Interviewer: This site poses a mixed chemical problem: a nanobody must grip a stretch of strand where charged and greasy side chains lie together, while satisfying its exposed backbone. The target is a dinitrogenase iron-molybdenum cofactor biosynthesis domain-containing protein from Sulfuracidifex.

Target: MICTTVDKDMRIQVFSKGELMILYDPEKKEVVYKEDNVALKSKARRPEATKECIKLKADTILGAHGSFCFPSFMMGRKAGKKLIYADPGTPVFEVKGKEVTISEVLYSSFTAMKERLTEHHT

Starting nanobody: QVQLQESGGGLVQPGGSLRLSCAASGSNVRYYKMGWYRQPPGKQREWVATINIQDTPKYADSVKGRFAISRDNAKNTVYLQMNDLKPEDTAVYYCNAERLDEESWGQGTQVTVSS

Structure prediction before any mutation:
């Protein structure tokens, strides 16, 4: 089971912005769970989304590029989850995903910091 | 947890049509795989149709081409349009909502197809 965040069209989105959280079965190509992404109400959106995927007992966590900041990455690794990423807007049914690397974690961490700074001015 | 209530059952002649409704409360139908099942007199409950979370319908062979499942998220309701009804379609029809480990059933509505 793959846990990820998507838009209303089932296209993957970064954890801090995806409207919906889903569990996807890649063998059956079927969504088996869907709910609002509760992480959008959190101050720490990426870690909260990762925590919810672990609570849903997914074996794989898929984030759009920019989703796996340091806390999220470490949380997923500690829980023994496979961590993959792909381009935002990719339909979940077409995603292949790449293993999260240190450069993806660094990119995601900078993106998270930029989002926090921007939110304080709005 | 979602609660389900069926309506729209009744008595109809062979070849007739009915539309069943399943009204949901406590959650929204958009989050669930929604289904219709039926229990004919003296028989076990059998699957009729589902519409998955991605809005893809599937049907039992016995109803393909005659029945259509749909959902209206704004009205929080699932429908079963039943056309070209036959006596063997006589049953109590049940609405089902399912996601992961969560499953809910309605109380059923009687459909009787008789000359």
């Amino acid at each position: 089971m793959i846990c990820t965040t998507v838009d209303k069209d089932m296209r993957i989105q970064v954890f801090s912005k995806g409207e919906l959280m889903i569990l996807y079965d890649p063998e059956k190509k079927e969504v088996v769970y869907k709910e609002d992404n509760v992480a959008l109400k959190s101050k720490a959106r990426r870690p909260e989304a990762t925590k919810e995927c672990i609570k849903l007992k997914a074996d794989t966590i898929l984030g759009a590029h920019g989703s796996f900041c340091f806390p999220s990455f470490m949380m997923g690794r500690k829980a023994g989850k496979k961590l993959i990423y792909a381009d935002p807007g990719t339909p979940v049914f077409e995603v292949k995903g790449k293993e999260v690397t240190i450069s993806e974690v660094l990119y995601s961490s900078f993106t998270a910091m930029k989002e926090r700074l921007t939110e304080h001015h709005t | 947890q979602v609660q389900l209530q069926e309506s729209g059952g009744g008595l109809v002649q062979p070849g007739g049509s009915l539309r069943l409704s399943c009204a949901a409360s406590g959650s929204n139908v958009r989050y669930y795989k929604m289904g219709w099942y039926r229990q004919p007199p003296g028989k076990q409950r059998e699957w009729v149709a589902t519409i998955n979370i991605q809005d893809t319908p599937k049907y039992a062979d016995s109803v393909k081409g005659r029945f259509a499942i749909s959902r209206d998220n704004a009205k929080n309701t699932v429908y079963l349009q039943m056309n070209d009804l036959k006596p063997e379609d006589t049953a109590v029809y049940y609405c089902n909502a399912e996601r992961l480990d969560e499953e809910s059933w309605g109380q059923g509505t009687q459909v009787t197809v008789s000359s």

How do they meet?

Designer: The structures and outcomes here come from a prediction model, so real binding may differ. All three CDR loops gather along the target strand from Glu30 to Asp36. Numbering is sequential along each chain and follows no antibody scheme. Each variant is compared with its parent, the best design so far.

Interviewer: What does Y31P/I53V/L100S do?

Designer: It scores far below the parent, with no reliable placement on the target. Binder Tyr31 had lain against target Lys34 and Glu35, Ile53 along the strand, and Leu100 against target Leu23. Shrinking all three probably strips away packing surface.

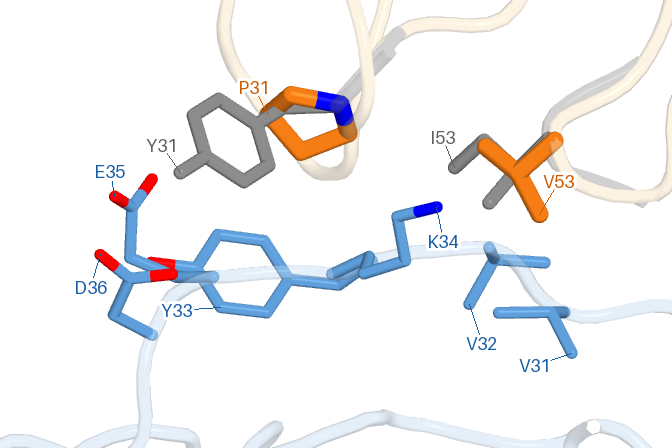
I53V and Y31P on the parent's pose beside target Val31 to Asp36, with old side chains gray, new ones orange and target residues blue. Dashes in these pictures mark polar contacts in a single prediction; the text follows the consensus of the predictions, so the two can differ.

Interviewer: And Y31F/I53L?

Designer: That is predicted to bind more tightly and becomes the parent. In CDR1, Phe31 gives up tyrosine's hydrogen bond to target Asp36 but packs against that residue. In CDR2, Leu53 still covers target Val31 to Lys34 and adds a backbone hydrogen bond to Lys34. Leucine may seat the loop better, though either edit could be responsible.

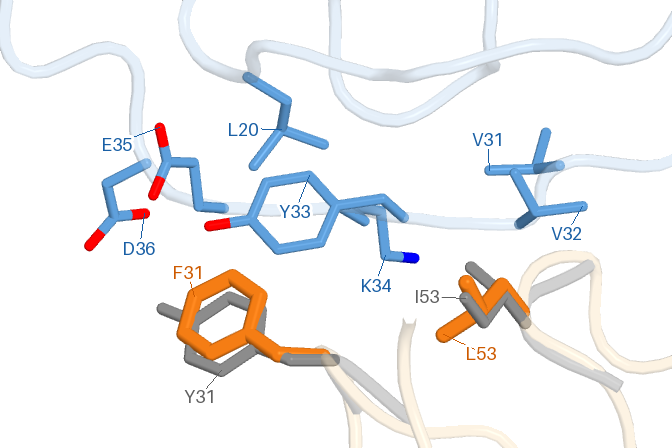
I53L and Y31F beside target Leu20 and Val31 to Asp36.

Interviewer: What about F31W/L53R/R99L?

Designer: It is expected to reduce affinity greatly, and no dependable complex emerges. Binder Arg53 brings charge where leucine lay on the strand. In CDR3, Leu99 cannot reproduce arginine's hydrogen bond to the backbone of target Lys34. Either could matter, as could the bulkier Trp31.

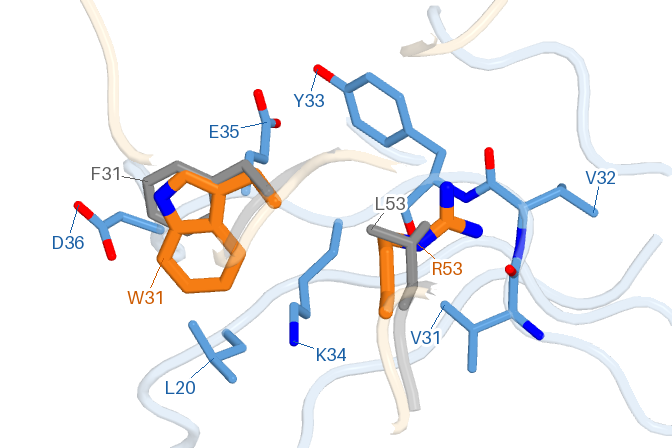
F31W and L53R on the parent's pose, near target Leu20 and Val31 to Asp36.

Interviewer: How does R30D/F31D/L53V fare?

Designer: Much weaker binding is predicted, with the orientation unresolved. Binder Arg30 had a salt bridge with target Asp36, and Phe31 rested on target Glu35 and Asp36. Replacing that ring with a carboxylate plausibly trades packing for repulsion, although three edits blur the cause.

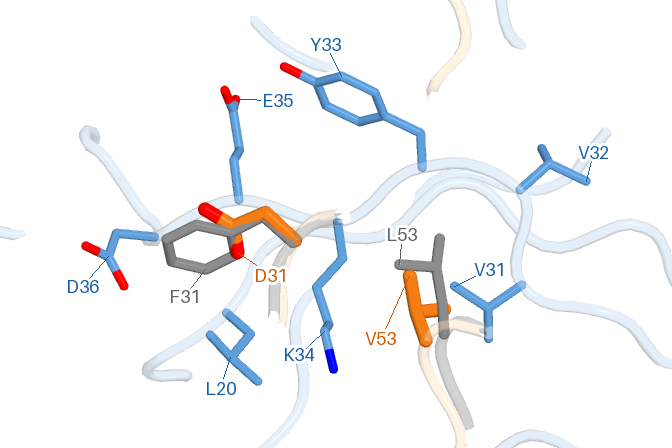
L53V and F31D on the parent's pose, along target Val31 to Asp36.

Interviewer: And the neutral amides of R30Q/F31N?

Designer: They score far below the parent and yield no trustworthy pose. Binder Gln30 cannot form the salt bridge, and Asn31 offers little surface to target Lys34 through Asp36. Apparently this loop can suffer even without added acids.

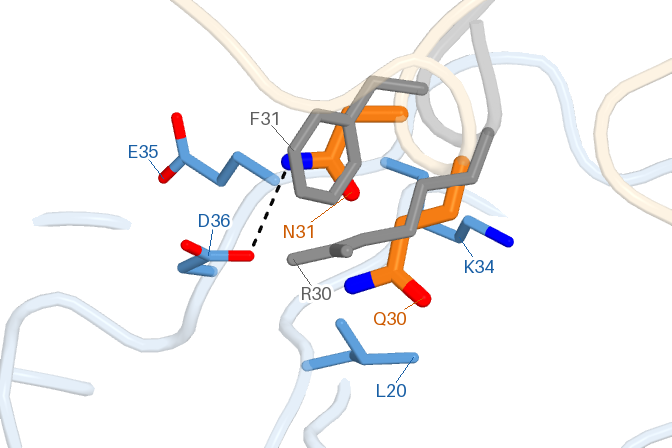
F31N and R30Q near target Leu20, Lys34, Glu35 and Asp36.

Interviewer: What happens with L53P/R99F?

Designer: The pair is expected to reduce affinity sharply, and its placement is uncertain. Proline may distort the loop where binder Leu53 made a backbone hydrogen bond to target Lys34. Binder Phe99 could conceivably pack against target Tyr33, but lacks arginine's side-chain donors.

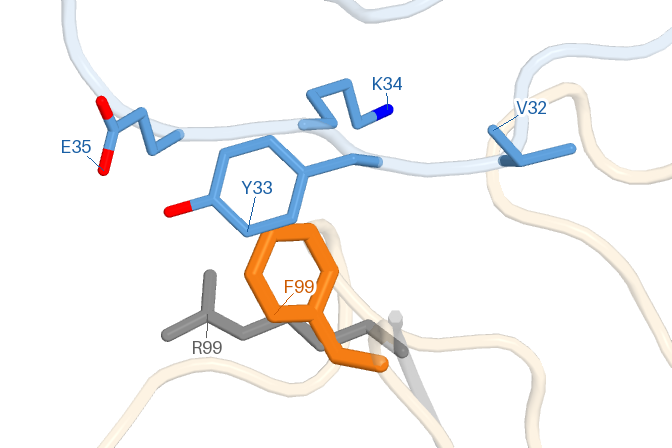
R99F on the parent's pose, beside target Val32 to Glu35.

Interviewer: And F31V/R99H/L100F?

Designer: It is predicted to bind far more weakly, with no clear docking. Binder Arg99 and Leu100 both leaned on target Tyr33, so two rings may fit poorly there. Binder Val31 also has less reach than phenylalanine.

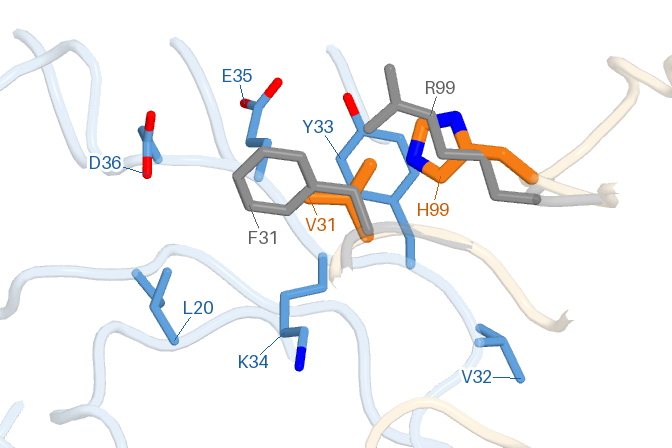
F31V and R99H on the parent's pose, near target Leu20 and Val32 to Asp36.

Interviewer: What does F31Y/Q54D give?

Designer: This variant scores far below the parent and has no settled pose. Binder Gln54 had hydrogen-bonded to the backbone of target Val31 and touched target Phe93. Aspartate is shorter, charged and has no side-chain donor. Since the starting nanobody accommodates Tyr31, Q54D is the likelier cause.

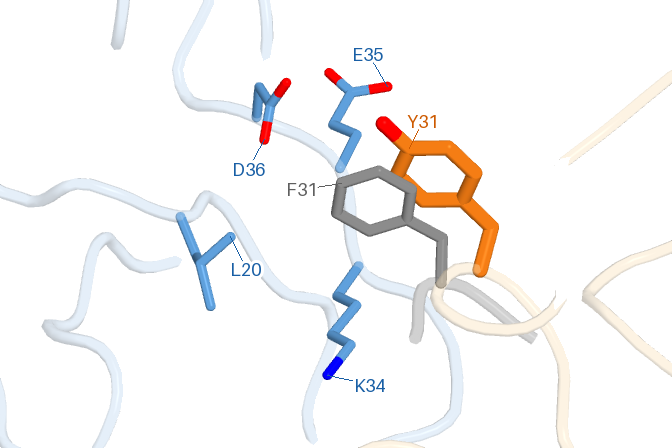
F31Y beside target Leu20, Lys34, Glu35 and Asp36.

Interviewer: How about F31W/L100M?

Designer: It is predicted to bind more weakly. Both positions keep their contacts, while binder Trp31 also reaches target Leu20 and Met100 reaches target Leu23. However, binder Arg99 loses its hydrogen bond to the backbone of target Lys34. The extra packing may not repay that loss.

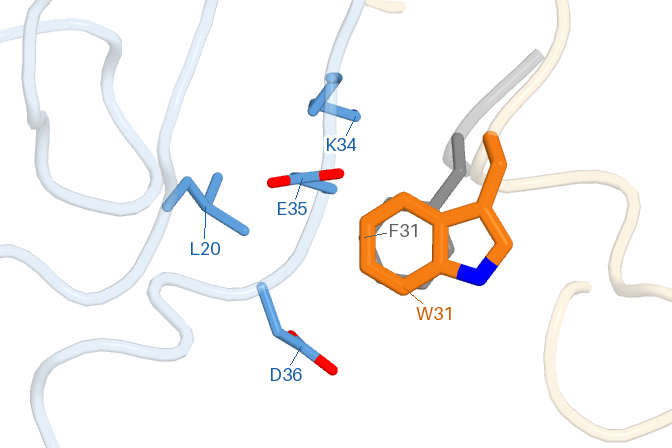
F31W among target Leu20, Lys34, Glu35 and Asp36.

Interviewer: And two tryptophans, L53W/Q54W?

Designer: They are expected to reduce affinity greatly, leaving no credible arrangement. Binder Leu53 and Gln54 both sat against target Val31. Adjacent indoles probably crowd that space, and glutamine's bond to the target backbone is given up.

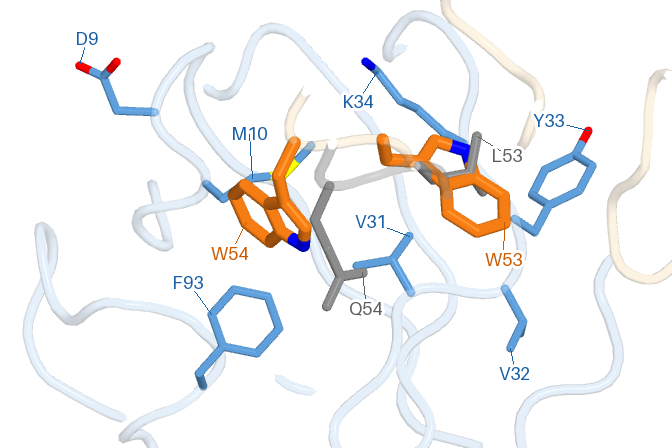
L53W and Q54W near target Met10, Val31 to Lys34, and Phe93.

Interviewer: What comes of R30D/P57I?

Designer: It scores above the parent, so both edits carry forward. Binder Asp30 loses arginine's salt bridge with target Asp36 but keeps the backbone hydrogen bond to target Lys34, and binder Phe31 gains contact with target Leu20. Neither proline nor isoleucine at binder position 57 steadily touches the target. The salt bridge appears dispensable, but the contacts don't clearly explain the gain.

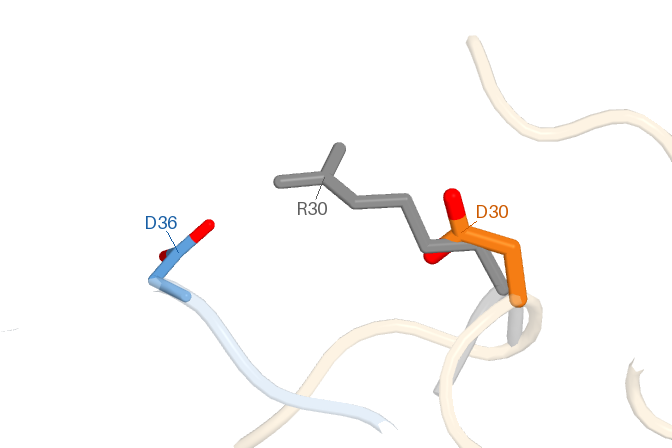
R30D beside target Asp36.

Interviewer: From that parent, what does R99W/L100Y do?

Designer: Predicted binding is much weaker, and the complex is ill defined. In this parent, binder Arg99 packs against target Tyr33, bonds to the backbone of target Lys34 and pairs with target Glu35. Tryptophan cannot supply that charge. Binder Leu100, against target Leu23, changes too, so the effects cannot be separated.

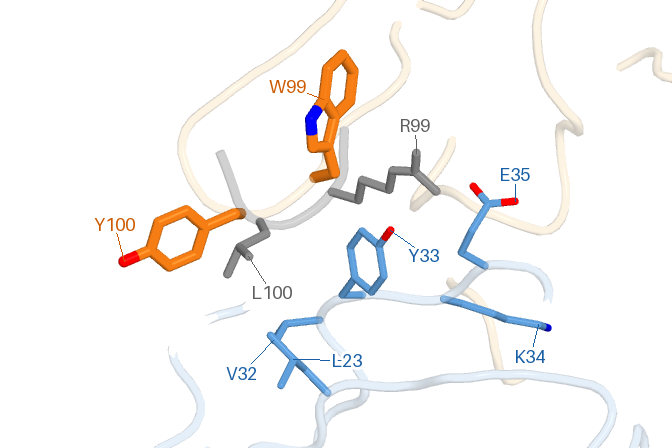
L100Y and R99W on the parent's pose, near target Leu23 and Val32 to Glu35.

Interviewer: And L53Y/L100Y?

Designer: That scores far below the parent. Both tyrosines retain the leucines' contacts, with binder Tyr53 adding a hydrogen bond to the backbone of target Val32 and Tyr100 packing against that valine. Yet binder Gln54 loses its bonds to the backbone of target Lys29 and Val31, and its contact with target Glu30. The ring at 53 may displace its neighbour.

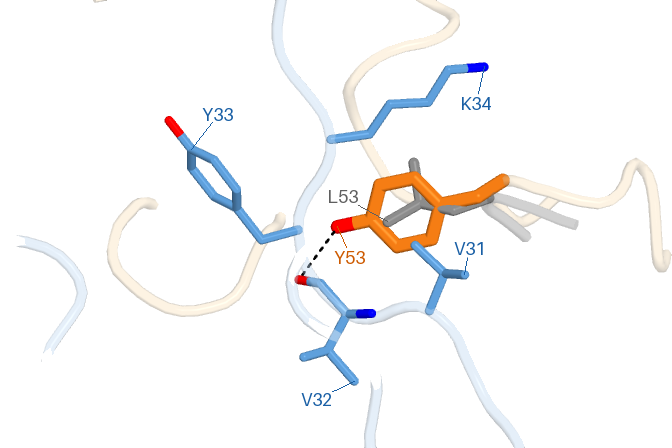
L53Y against target Val31 to Lys34.

Interviewer: What about L53I/Q54W?

Designer: It is expected to reduce affinity severely, with no reliable pose. Binder Ile53 fitted the starting design, so suspicion falls on Trp54, which is unlikely to bridge the backbone of target Lys29 and Val31 as glutamine does.

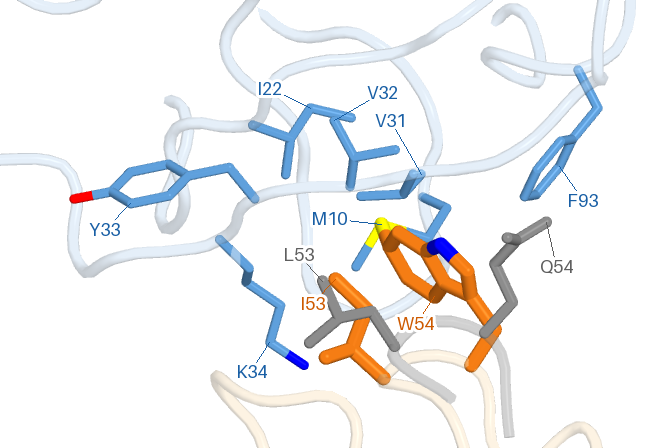
Q54W and L53I near target Met10, Ile22, Val31 to Lys34, and Phe93.

Interviewer: And N28S/Q54V/T56R?

Designer: The variant is predicted to bind far more weakly and cannot be placed with confidence. Binder Asn28 and Thr56 had no lasting target contacts. That points tentatively to Val54, whose side chain cannot hydrogen-bond to the strand.

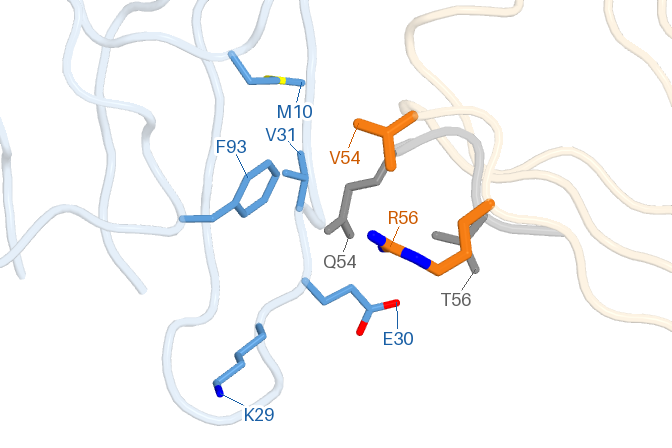
Q54V and T56R on the parent's pose, near target Met10, Lys29 to Val31, and Phe93.

Interviewer: How does F31H/Q54F compare?

Designer: It scores far below the parent, its docking uncertain. Binder Phe54 might suit target Phe93, but forfeits the amide's hydrogen bonds. Binder His31 offers target Leu20 a smaller, more polar ring. Both could contribute.

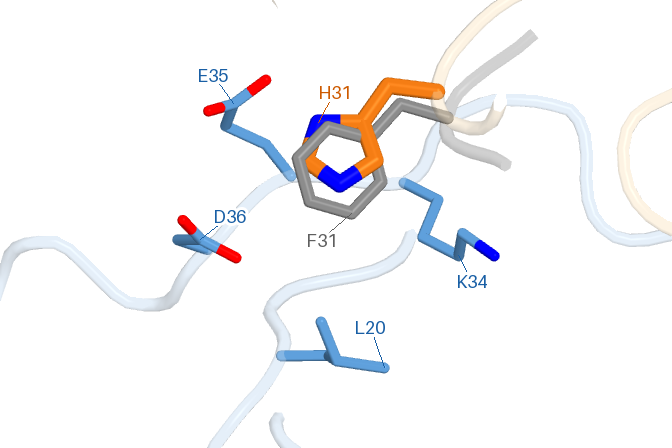
F31H beside target Leu20, Lys34, Glu35 and Asp36.

Interviewer: What does Q54Y/R99H bring?

Designer: It is expected to reduce affinity greatly, and no convincing complex appears. Binder Gln54 and Arg99 both reached the target backbone with flexible side chains. These rings can hydrogen-bond too, but probably not with the same reach and direction.

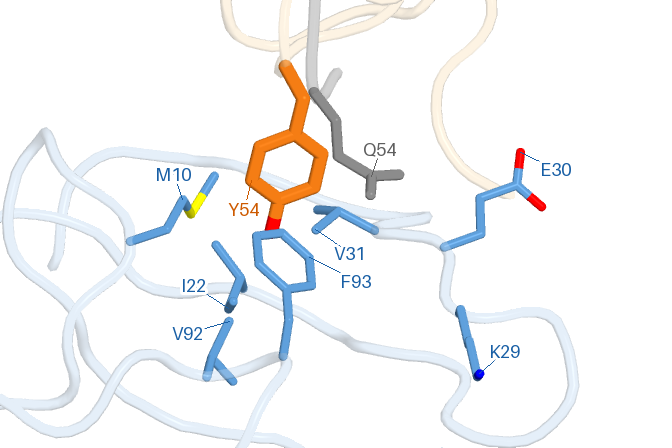
Q54Y on the parent's pose, near target Lys29 to Val31, Val92 and Phe93.

Interviewer: And F31Y/L53M/L100Y?

Designer: It is expected to enhance affinity and becomes the parent. Binder Tyr31 keeps its packing and regains the hydrogen bond to target Asp36. Binder Met53 covers the same stretch as leucine, with Gln54's bonds intact. Binder Tyr100 keeps leucine's contacts, adds packing against target Val32 and Tyr33, and hydrogen-bonds to the backbone of target Leu56. Binder Asp101 now touches target Tyr33 too. Flexible methionine may fit where tyrosine crowded its neighbour, but no single edit can claim the gain.

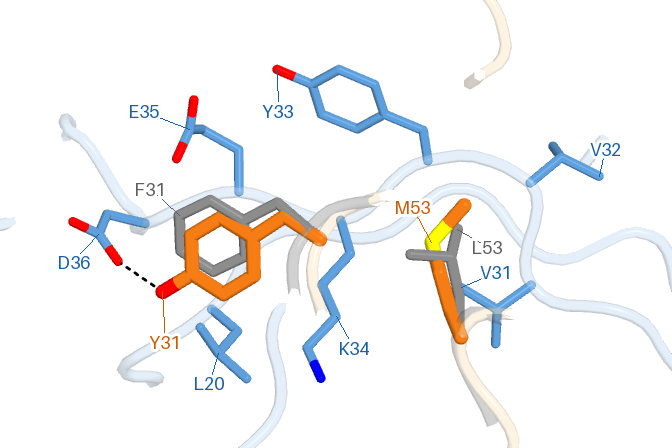
F31Y and L53M beside target Leu20 and Val31 to Asp36.

Interviewer: Which design is best overall?

Designer: That one, which scores far above the start and has a moderately confident predicted interface. Its net edits are R30D/I53M/P57I/L100Y, since position 31 has returned to tyrosine.

Final nanobody: QVQLQESGGGLVQPGGSLRLSCAASGSNVDYYKMGWYRQPPGKQREWVATINMQDTIKYADSVKGRFAISRDNAKNTVYLQMNDLKPEDTAVYYCNAERYDEESWGQGTQVTVSS

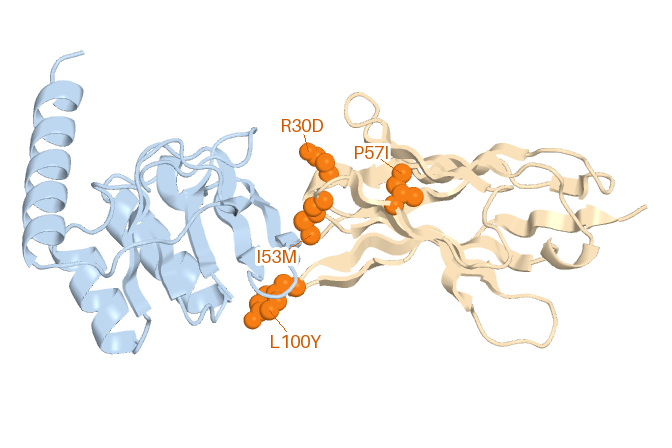
The whole final complex, target pale blue and binder pale orange, with side chains that differ from the start as orange spheres.

Interviewer: So what does this target want from a binder?

Designer: The predictions favor hydrogen bonds to the strand's backbone, surrounded by well-fitted packing. Binder Gln54 supplies an amide for target Lys29 and Val31, while binder Arg99 reaches the backbone of target Lys34 and pairs with Glu35. Every variant replacing either scores far below its parent, though always alongside other edits.

At binder position 31 they favor tyrosine or phenylalanine, and at 53 an aliphatic chain such as leucine or methionine. Position 100 takes leucine or, with suitable partners, tyrosine, its backbone bonded to that of target Val32. Position 30 need not be positive: the final Asp30 pairs with target Lys34.

They disfavor small residues at binder 31, rings or charge at 53, and added bulk that gains contact at the expense of hydrogen bonds to the target's backbone.